# Nanobody substitutions on a helical face of a DUF4142 protein

The nanobody covered a helical surface on its target, a DUF4142 domain-containing protein from Comamonadaceae. On this patch, lysines and an aspartate lay among alanine, proline, threonine and tryptophan, offering both charged partners and nonpolar surface.

Target sequence: MQKTFIALALFTATGLAFAAVDKADQKFMEKAAGGNMAEVEVGKMVEGKAQDASVKAFGSTLVKDHSAANDELKALASSKGVTLPSSLPRDEQKKVDKLNKSKHFEKDFVKDSVKDHKKDIKEFEKASKDAKDPDVKAWATKTLPTLQAHLQTAEGLEKDVKGK

Starting nanobody sequence: QVQLVQSGGGLVQAGGSLRLSCAASVRISSLILMGWYRQAPGKQRELVADITNGGTINYADSGKGRFTISRDNAKNTVYLQMNRLKPEDTAVYYCHAAYLQGSIRSAWGQGTQVTVSS

A model of the two together, with the target as the first chain:
Amino acid sequence: MQKTFIALALFTATGLAFAAVDKADQKFMEKAAGGNMAEVEVGKMVEGKAQDASVKAFGSTLVKDHSAANDELKALASSKGVTLPSSLPRDEQKKVDKLNKSKHFEKDFVKDSVKDHKKDIKEFEKASKDAKDPDVKAWATKTLPTLQAHLQTAEGLEKDVKGK
Amino acid sequence: QVQLVQSGGGLVQAGGSLRLSCAASVRISSLILMGWYRQAPGKQRELVADITNGGTINYADSGKGRFTISRDNAKNTVYLQMNRLKPEDTAVYYCHAAYLQGSIRSAWGQGTQVTVSS
Repeated sequence: MQKTFIALALFTATGLAFAAVDKADQKFMEKAAGGNMAEVEVGKMVEGKAQDASVKAFGSTLVKDHSAANDELKALASSKGVTLPSSLPRDEQKKVDKLNKSKHFEKDFVKDSVKDHKKDIKEFEKASKDAKDPDVKAWATKTLPTLQAHLQTAEGLEKDVKGK
Repeated sequence: QVQLVQSGGGLVQAGGSLRLSCAASVRISSLILMGWYRQAPGKQRELVADITNGGTINYADSGKGRFTISRDNAKNTVYLQMNRLKPEDTAVYYCHAAYLQGSIRSAWGQGTQVTVSS
């Protein structure tokens, strides 16, 4: 008994496109969304807790820039059929909670920001060169200078603590 | 909308050279990047080379050392110089530009055939 499902053949041709982007590109987008959400949460925390005016201003910059970047990323993901995290991933939440409890909040924030932005810059540099989807590649390329500016600011703040 | 108009291409013997050109309808300094993709029959479109607004260049391995991307901001044009062409370089070549207009957007040129005979 053989029943022909010609409609199923049409679905297999269309249905094999389960993701609009390569797996590595999708993973990059997912990690970037989690990172943006974490930076926004940290930036809001800094706005509320920092006493140094330059540190507070940097926190506001992180809120603004990472919110804008994540809005762009959400639009890109929607157009590609990629599902992004809707809430802060558990590992990012742990980092945020640890910082919130720090006895050296401003120092630890600036140190964390240098470390995290260096890591993010490496990942965005890789995506700006290696992403298969042209729009993912362009987004990484467009976002990279913002991350570099954040790193420069964070490094400057770190130096100020040490007398520069 | 950004429009891209390609020129160049054609038939060449293996070992030969071609130069592709792509003119943009806007100042290329306003774009995130421009570059070239190619698509051979039965294959997916793949990157060949691109150049960012800041001048950073990326080459795919398939053409590295043989292909050179360049731009002329005054003419709003990006070029791909292809040397030592091989039959496996046979494809339709597409100019690409990316820009921000609310979200990331792409513009594509009309495509030009490059055929490399053995």

All structures and outcomes here were computed rather than measured, and real binding may differ. Residues are numbered sequentially along each chain, not by an antibody scheme.

In the starting design, CDR1 residues I32 and L33 rested against target A138 and T141, with I32 also reaching target K142. In CDR2, D50 formed a salt bridge with target K137, T52 lay against target T141, and N58 leaned on target K129 and hydrogen-bonded to its backbone. In CDR3, I104 sat against target D135 and W139, while S106 hydrogen-bonded to the same aspartate. Framework residues Y37 and W108 covered target P134.

Each mutant was made from, and compared with, the best design up to that point, called the incumbent.

## T52S in CDR2

Set against the incumbent, the T52S mutant was indistinguishable in predicted binding. Serine kept the hydroxyl of threonine but lacked its methyl group, and it only grazed target T141, where T52 had packed. Binder L33 also traded its contact with target T141 for one with target K137. Either the methyl contributed little or the new contact made up for it. The starting design remained the incumbent.

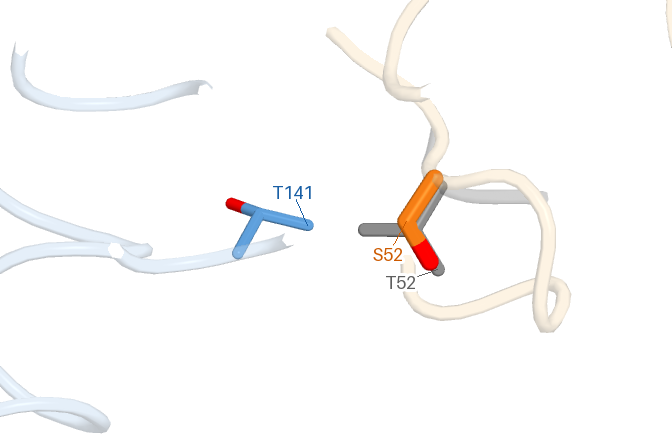
T52S beside target T141, with the old side chain in gray, the new one in orange and the target residue in blue. Only one of the repeated predictions is pictured each time, with dashes for its possible hydrogen bonds; the text counts only contacts that most of the models share.

## S103G in CDR3

The S103G mutant was predicted to bind less tightly than the incumbent. Binder S103 had only brushed target A75, yet with glycine there the nanobody could not be placed reliably. So faint a contact did not explain the decline. Glycine allows more backbone conformations and may have loosened the loop carrying binder I104 and S106. Serine was kept.

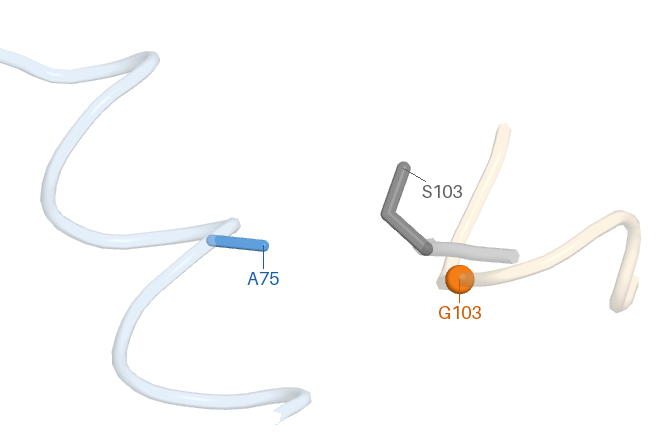
The S103G substitution, shown with target A75.

## I104N in CDR3

The I104N substitution seemed to hurt modelled binding. Isoleucine had laid a branched hydrocarbon against target D135 and W139, whereas the asparagine mutant had no dependable binding position. A polar amide is costly to remove from water and was probably a poor replacement beside the tryptophan ring. The incumbent stood.

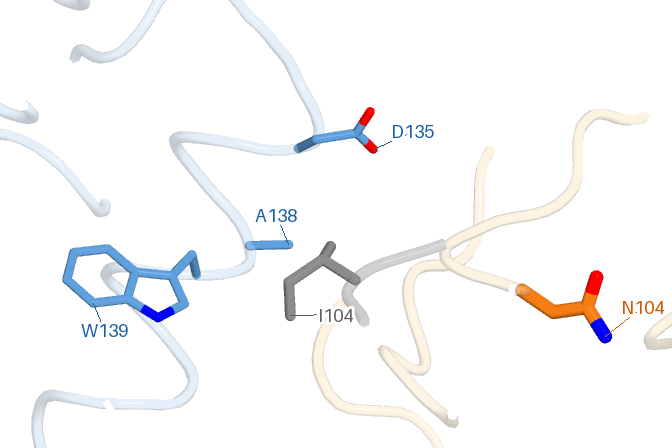
I104N with target D135, A138 and W139, the mutant laid onto the earlier design's pose.

## I104L in CDR3

Placing I104L in the binder's CDR3 weakened predicted binding. Leucine matches isoleucine in size and is similarly hydrophobic, but it branches one carbon farther from the backbone. The packing against target D135 and W139 gave way to an uncertain complex. This suggested that nonpolar character was not enough, and that the shape of isoleucine mattered to the contact or to the loop. The substitution was dropped.

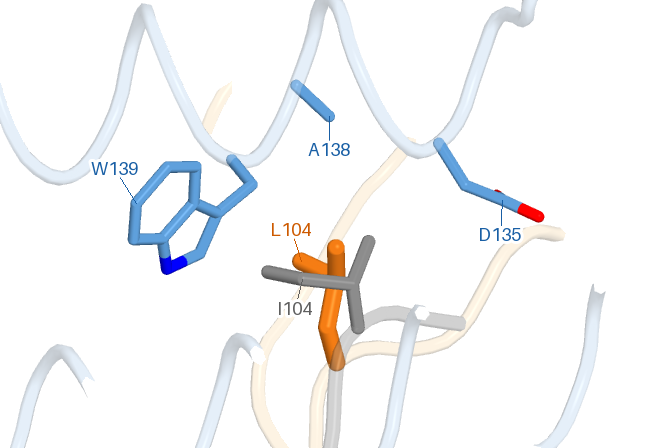
I104L alongside target D135, A138 and W139.

## I104R in CDR3

The binder received I104R, and the computed outcome was a decline in binding. Arginine could in principle pair with target D135, but no trustworthy arrangement emerged to support that idea. Its long, flexible, charged side chain probably could not reproduce the compact fit of isoleucine against target D135 and W139. I104 stayed.

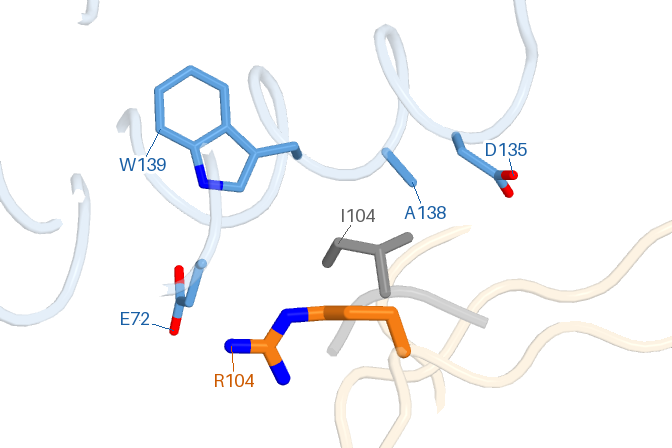
The I104R mutant overlaid on the earlier design's pose, with target E72, D135, A138 and W139.

## D50Q in CDR2

Compared with the incumbent, the D50Q mutant was inferior in predicted binding. Binder D50 had formed a salt bridge with target K137. Glutamine is longer and uncharged, so it can hydrogen-bond to a lysine but cannot form an ion pair. The mutant's position on the target was unresolved, leaving the loss of charge as a likely but unconfirmed cause. Aspartate was retained.

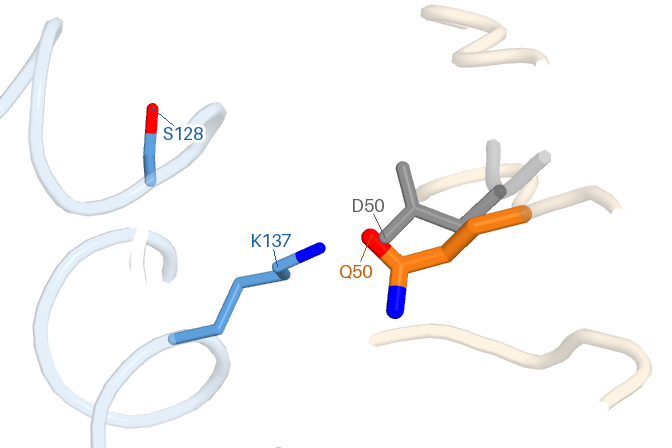
D50Q shown with target S128 and K137.

## I104Y in CDR3

The complex with the I104Y mutant was modelled as less tightly bound than the incumbent's. Tyrosine put an aromatic ring where isoleucine had met target D135 and W139, but the structure was too uncertain to show any ring stacking. Together with the asparagine, leucine and arginine results, this pointed to a need for compact, β-branched hydrophobic shape at this position. The incumbent was unchanged.

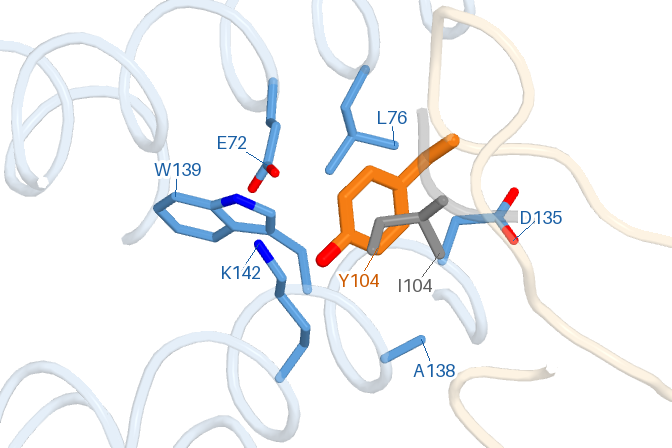
I104Y among target E72, L76, D135, A138, W139 and K142.

## I32T in CDR1

The I32T substitution appeared to harm predicted binding. Binder I32 had spanned target A138, T141 and K142, on neighboring turns of a helix, while the mutant could not be positioned with confidence. Threonine keeps the β-branch but is shorter and more polar, so it probably covered the methyl groups and lysine stem of this patch less well. Isoleucine was kept.

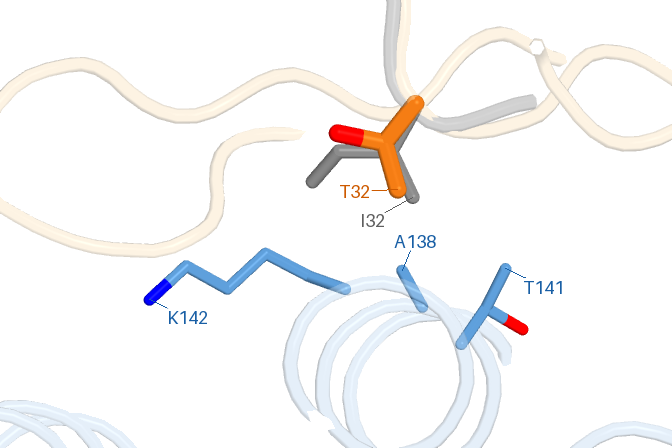
I32T with target A138, T141 and K142, the mutant superimposed on the earlier design's pose.

## G54L in CDR2

In the binder's CDR2, G54L strengthened predicted binding. Glycine had made no consistent contact with the target, whereas leucine settled against target T141 and L144. The gain plausibly came from covering nonpolar surface that a residue without a side chain could not reach.

The nanobody also shifted on the target, which may have contributed. Binder L33 and D50 gained packing against target K137, and binder T56 met target K129. Binder L33 left target T141, and binder W108 left target P134. The G54L mutant became the incumbent.

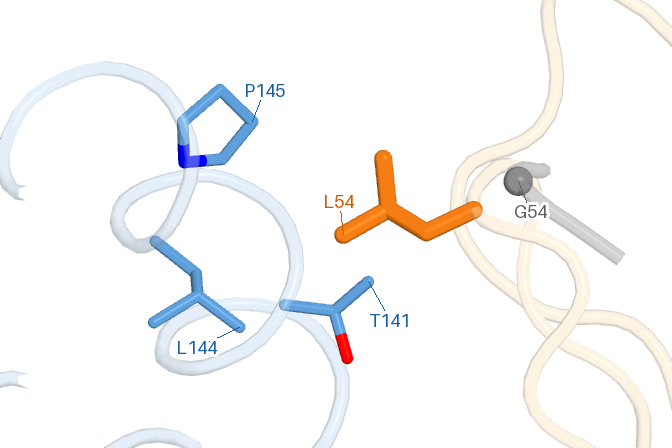
G54L with target T141, L144 and P145, the old binder laid onto the new pose.

## R105Y in CDR3

R105Y was introduced into the new incumbent, with essentially no change in expected binding. Arginine had no stable partner on the target, and tyrosine only skimmed target D135. Elsewhere, binder L100 gained contact with target E72, while binder D50 lost its packing against target K137. Position 105 seemed peripheral to the interface, and the substitution was not carried forward.

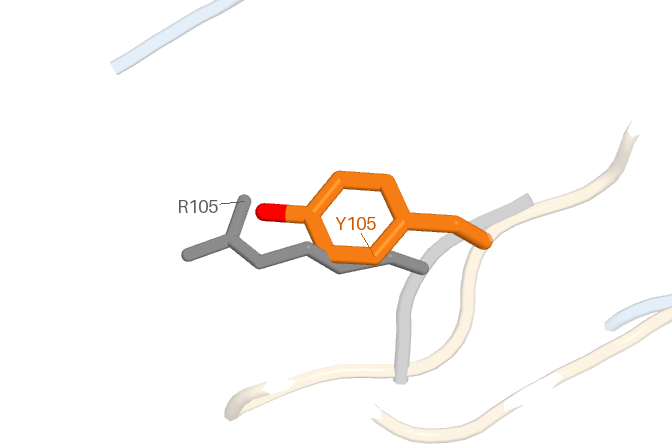
The R105Y substitution, with no target residue near enough to be drawn.

## L100F in CDR3

Weighed against the incumbent, the L100F mutant was superior in computed binding. Leucine had rested on target K142, and phenylalanine kept that contact while also reaching target E72. A broad, flat ring can lie along the methylene groups of lysine and glutamate, which may explain why it suited two charged neighbors. The nanobody shifted again, and binder R45 lost a contact with target F18. This mutant, carrying G54L and L100F, became the incumbent.

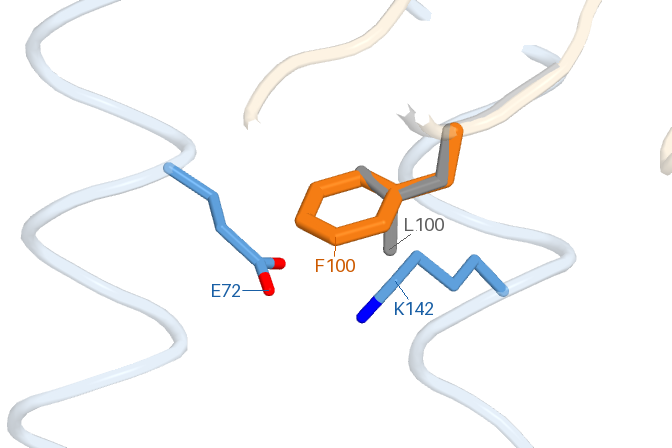
L100F shown with target E72 and K142.

## T52N in CDR2

The T52N mutant was predicted to bind far more tightly than the incumbent. Asparagine lay against target T141 as threonine had, and binder L33 lost a contact with target P134. These contacts did not explain so large a gain. The amide may have helped shape the CDR2 turn in a way that a hydroxyl did not, although serine had been tried only before G54L and L100F. T52N joined those substitutions in the incumbent.

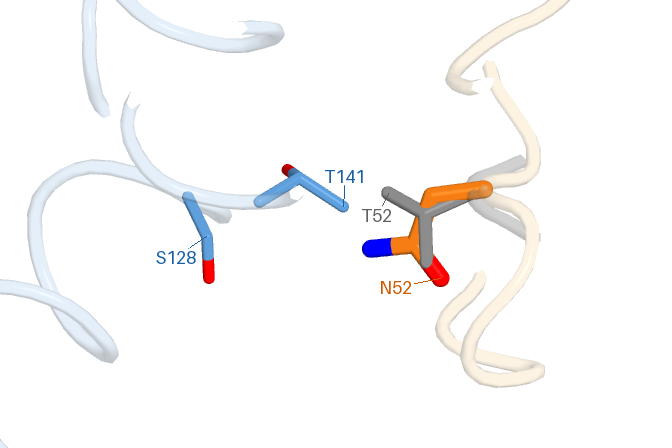
T52N alongside target S128 and T141.

## L33I in CDR1

The L33I substitution seemed to make no real difference to modelled binding. Leucine had packed against target K137, and isoleucine held that contact while adding target A138. The extra contact brought no evident benefit. Unlike binder position 104, this site appeared to accept either isomer, and the incumbent kept L33.

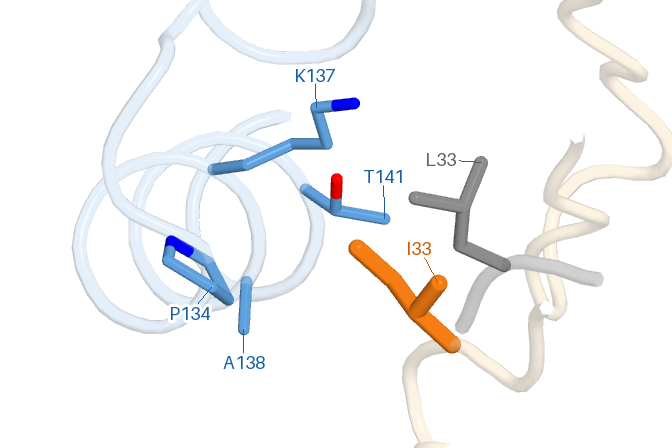
L33I among target P134, K137, A138 and T141.

## R105K in CDR3

The charge-preserving R105K substitution left predicted binding about where it was. Arginine and lysine both made only glancing contact with target D135, and neither formed a salt bridge to it. As with tyrosine, the result suggested that this side chain did little at the interface. R105 was retained.

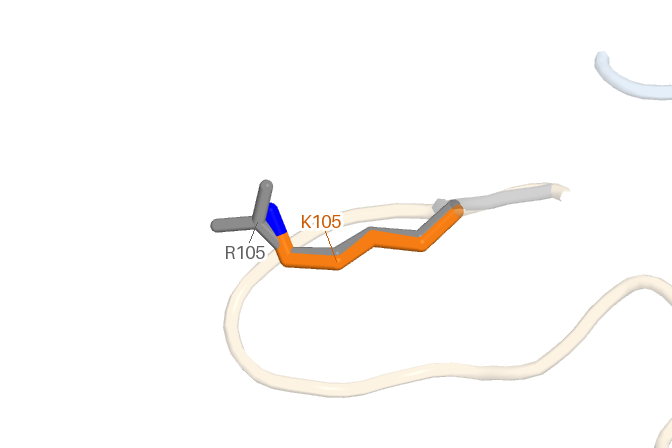
The R105K substitution, with no target residue within drawing distance.

## F100H in CDR3

F100H was made in the binder, and the outcome was a large decline in predicted binding. Phenylalanine had packed against target E72 and K142. Histidine stayed against the lysine but exchanged packing on the glutamate for a hydrogen bond. That bond probably did not repay the loss of nonpolar surface and the cost of stripping water from polar groups. Since leucine had also fared worse than phenylalanine, the position seemed to favor a side chain that was both broad and hydrophobic. F100 was kept.

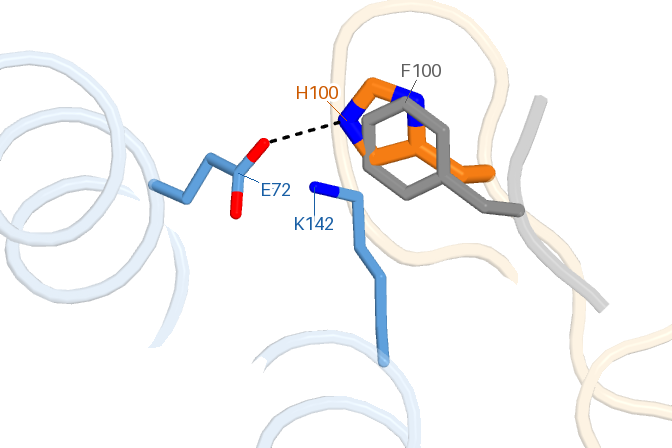
F100H beside target E72 and K142.

## G54L, L100F and T52N together

The best design overall carried G54L, L100F and T52N. Its predicted binding was far better than that of the starting nanobody, and its interface was modelled with confidence.

Final nanobody sequence: QVQLVQSGGGLVQAGGSLRLSCAASVRISSLILMGWYRQAPGKQRELVADINNLGTINYADSGKGRFTISRDNAKNTVYLQMNRLKPEDTAVYYCHAAYFQGSIRSAWGQGTQVTVSS

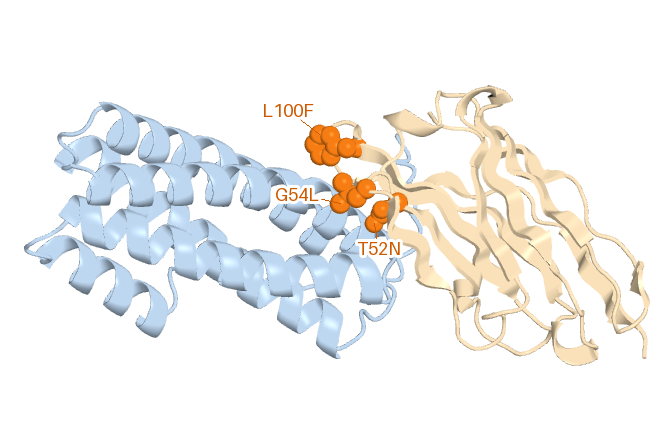
The whole final complex, with the target in pale blue, the binder in pale orange and the substituted side chains N52, L54 and F100 as orange spheres.

## What the predictions favored on this target

The predictions favored well-fitted hydrophobic side chains along the helical face. Binder I32 covered target A138, T141 and K142, and binder I104 fitted against target D135, A138 and W139. Leucine at binder position 54 extended the interface to target L144, while phenylalanine at position 100 spanned target E72 and K142.

Among the binder's polar residues, the predictions favored an acidic D50 opposite target K137 and asparagine at position 52 beside target T141. Binder S106 hydrogen-bonded to target D135, and binder T56 and H96 lay against target K129 and P134, respectively, although these positions were never varied. Binder position 33 accepted leucine or isoleucine, and position 105 tolerated arginine, lysine or tyrosine.

The changes to avoid in the binder, according to the predictions, were threonine at 32, neutral glutamine at 50, glycine at 103 and especially histidine at 100, despite its hydrogen bond. Every replacement tried for I104, even leucine, weakened predicted binding.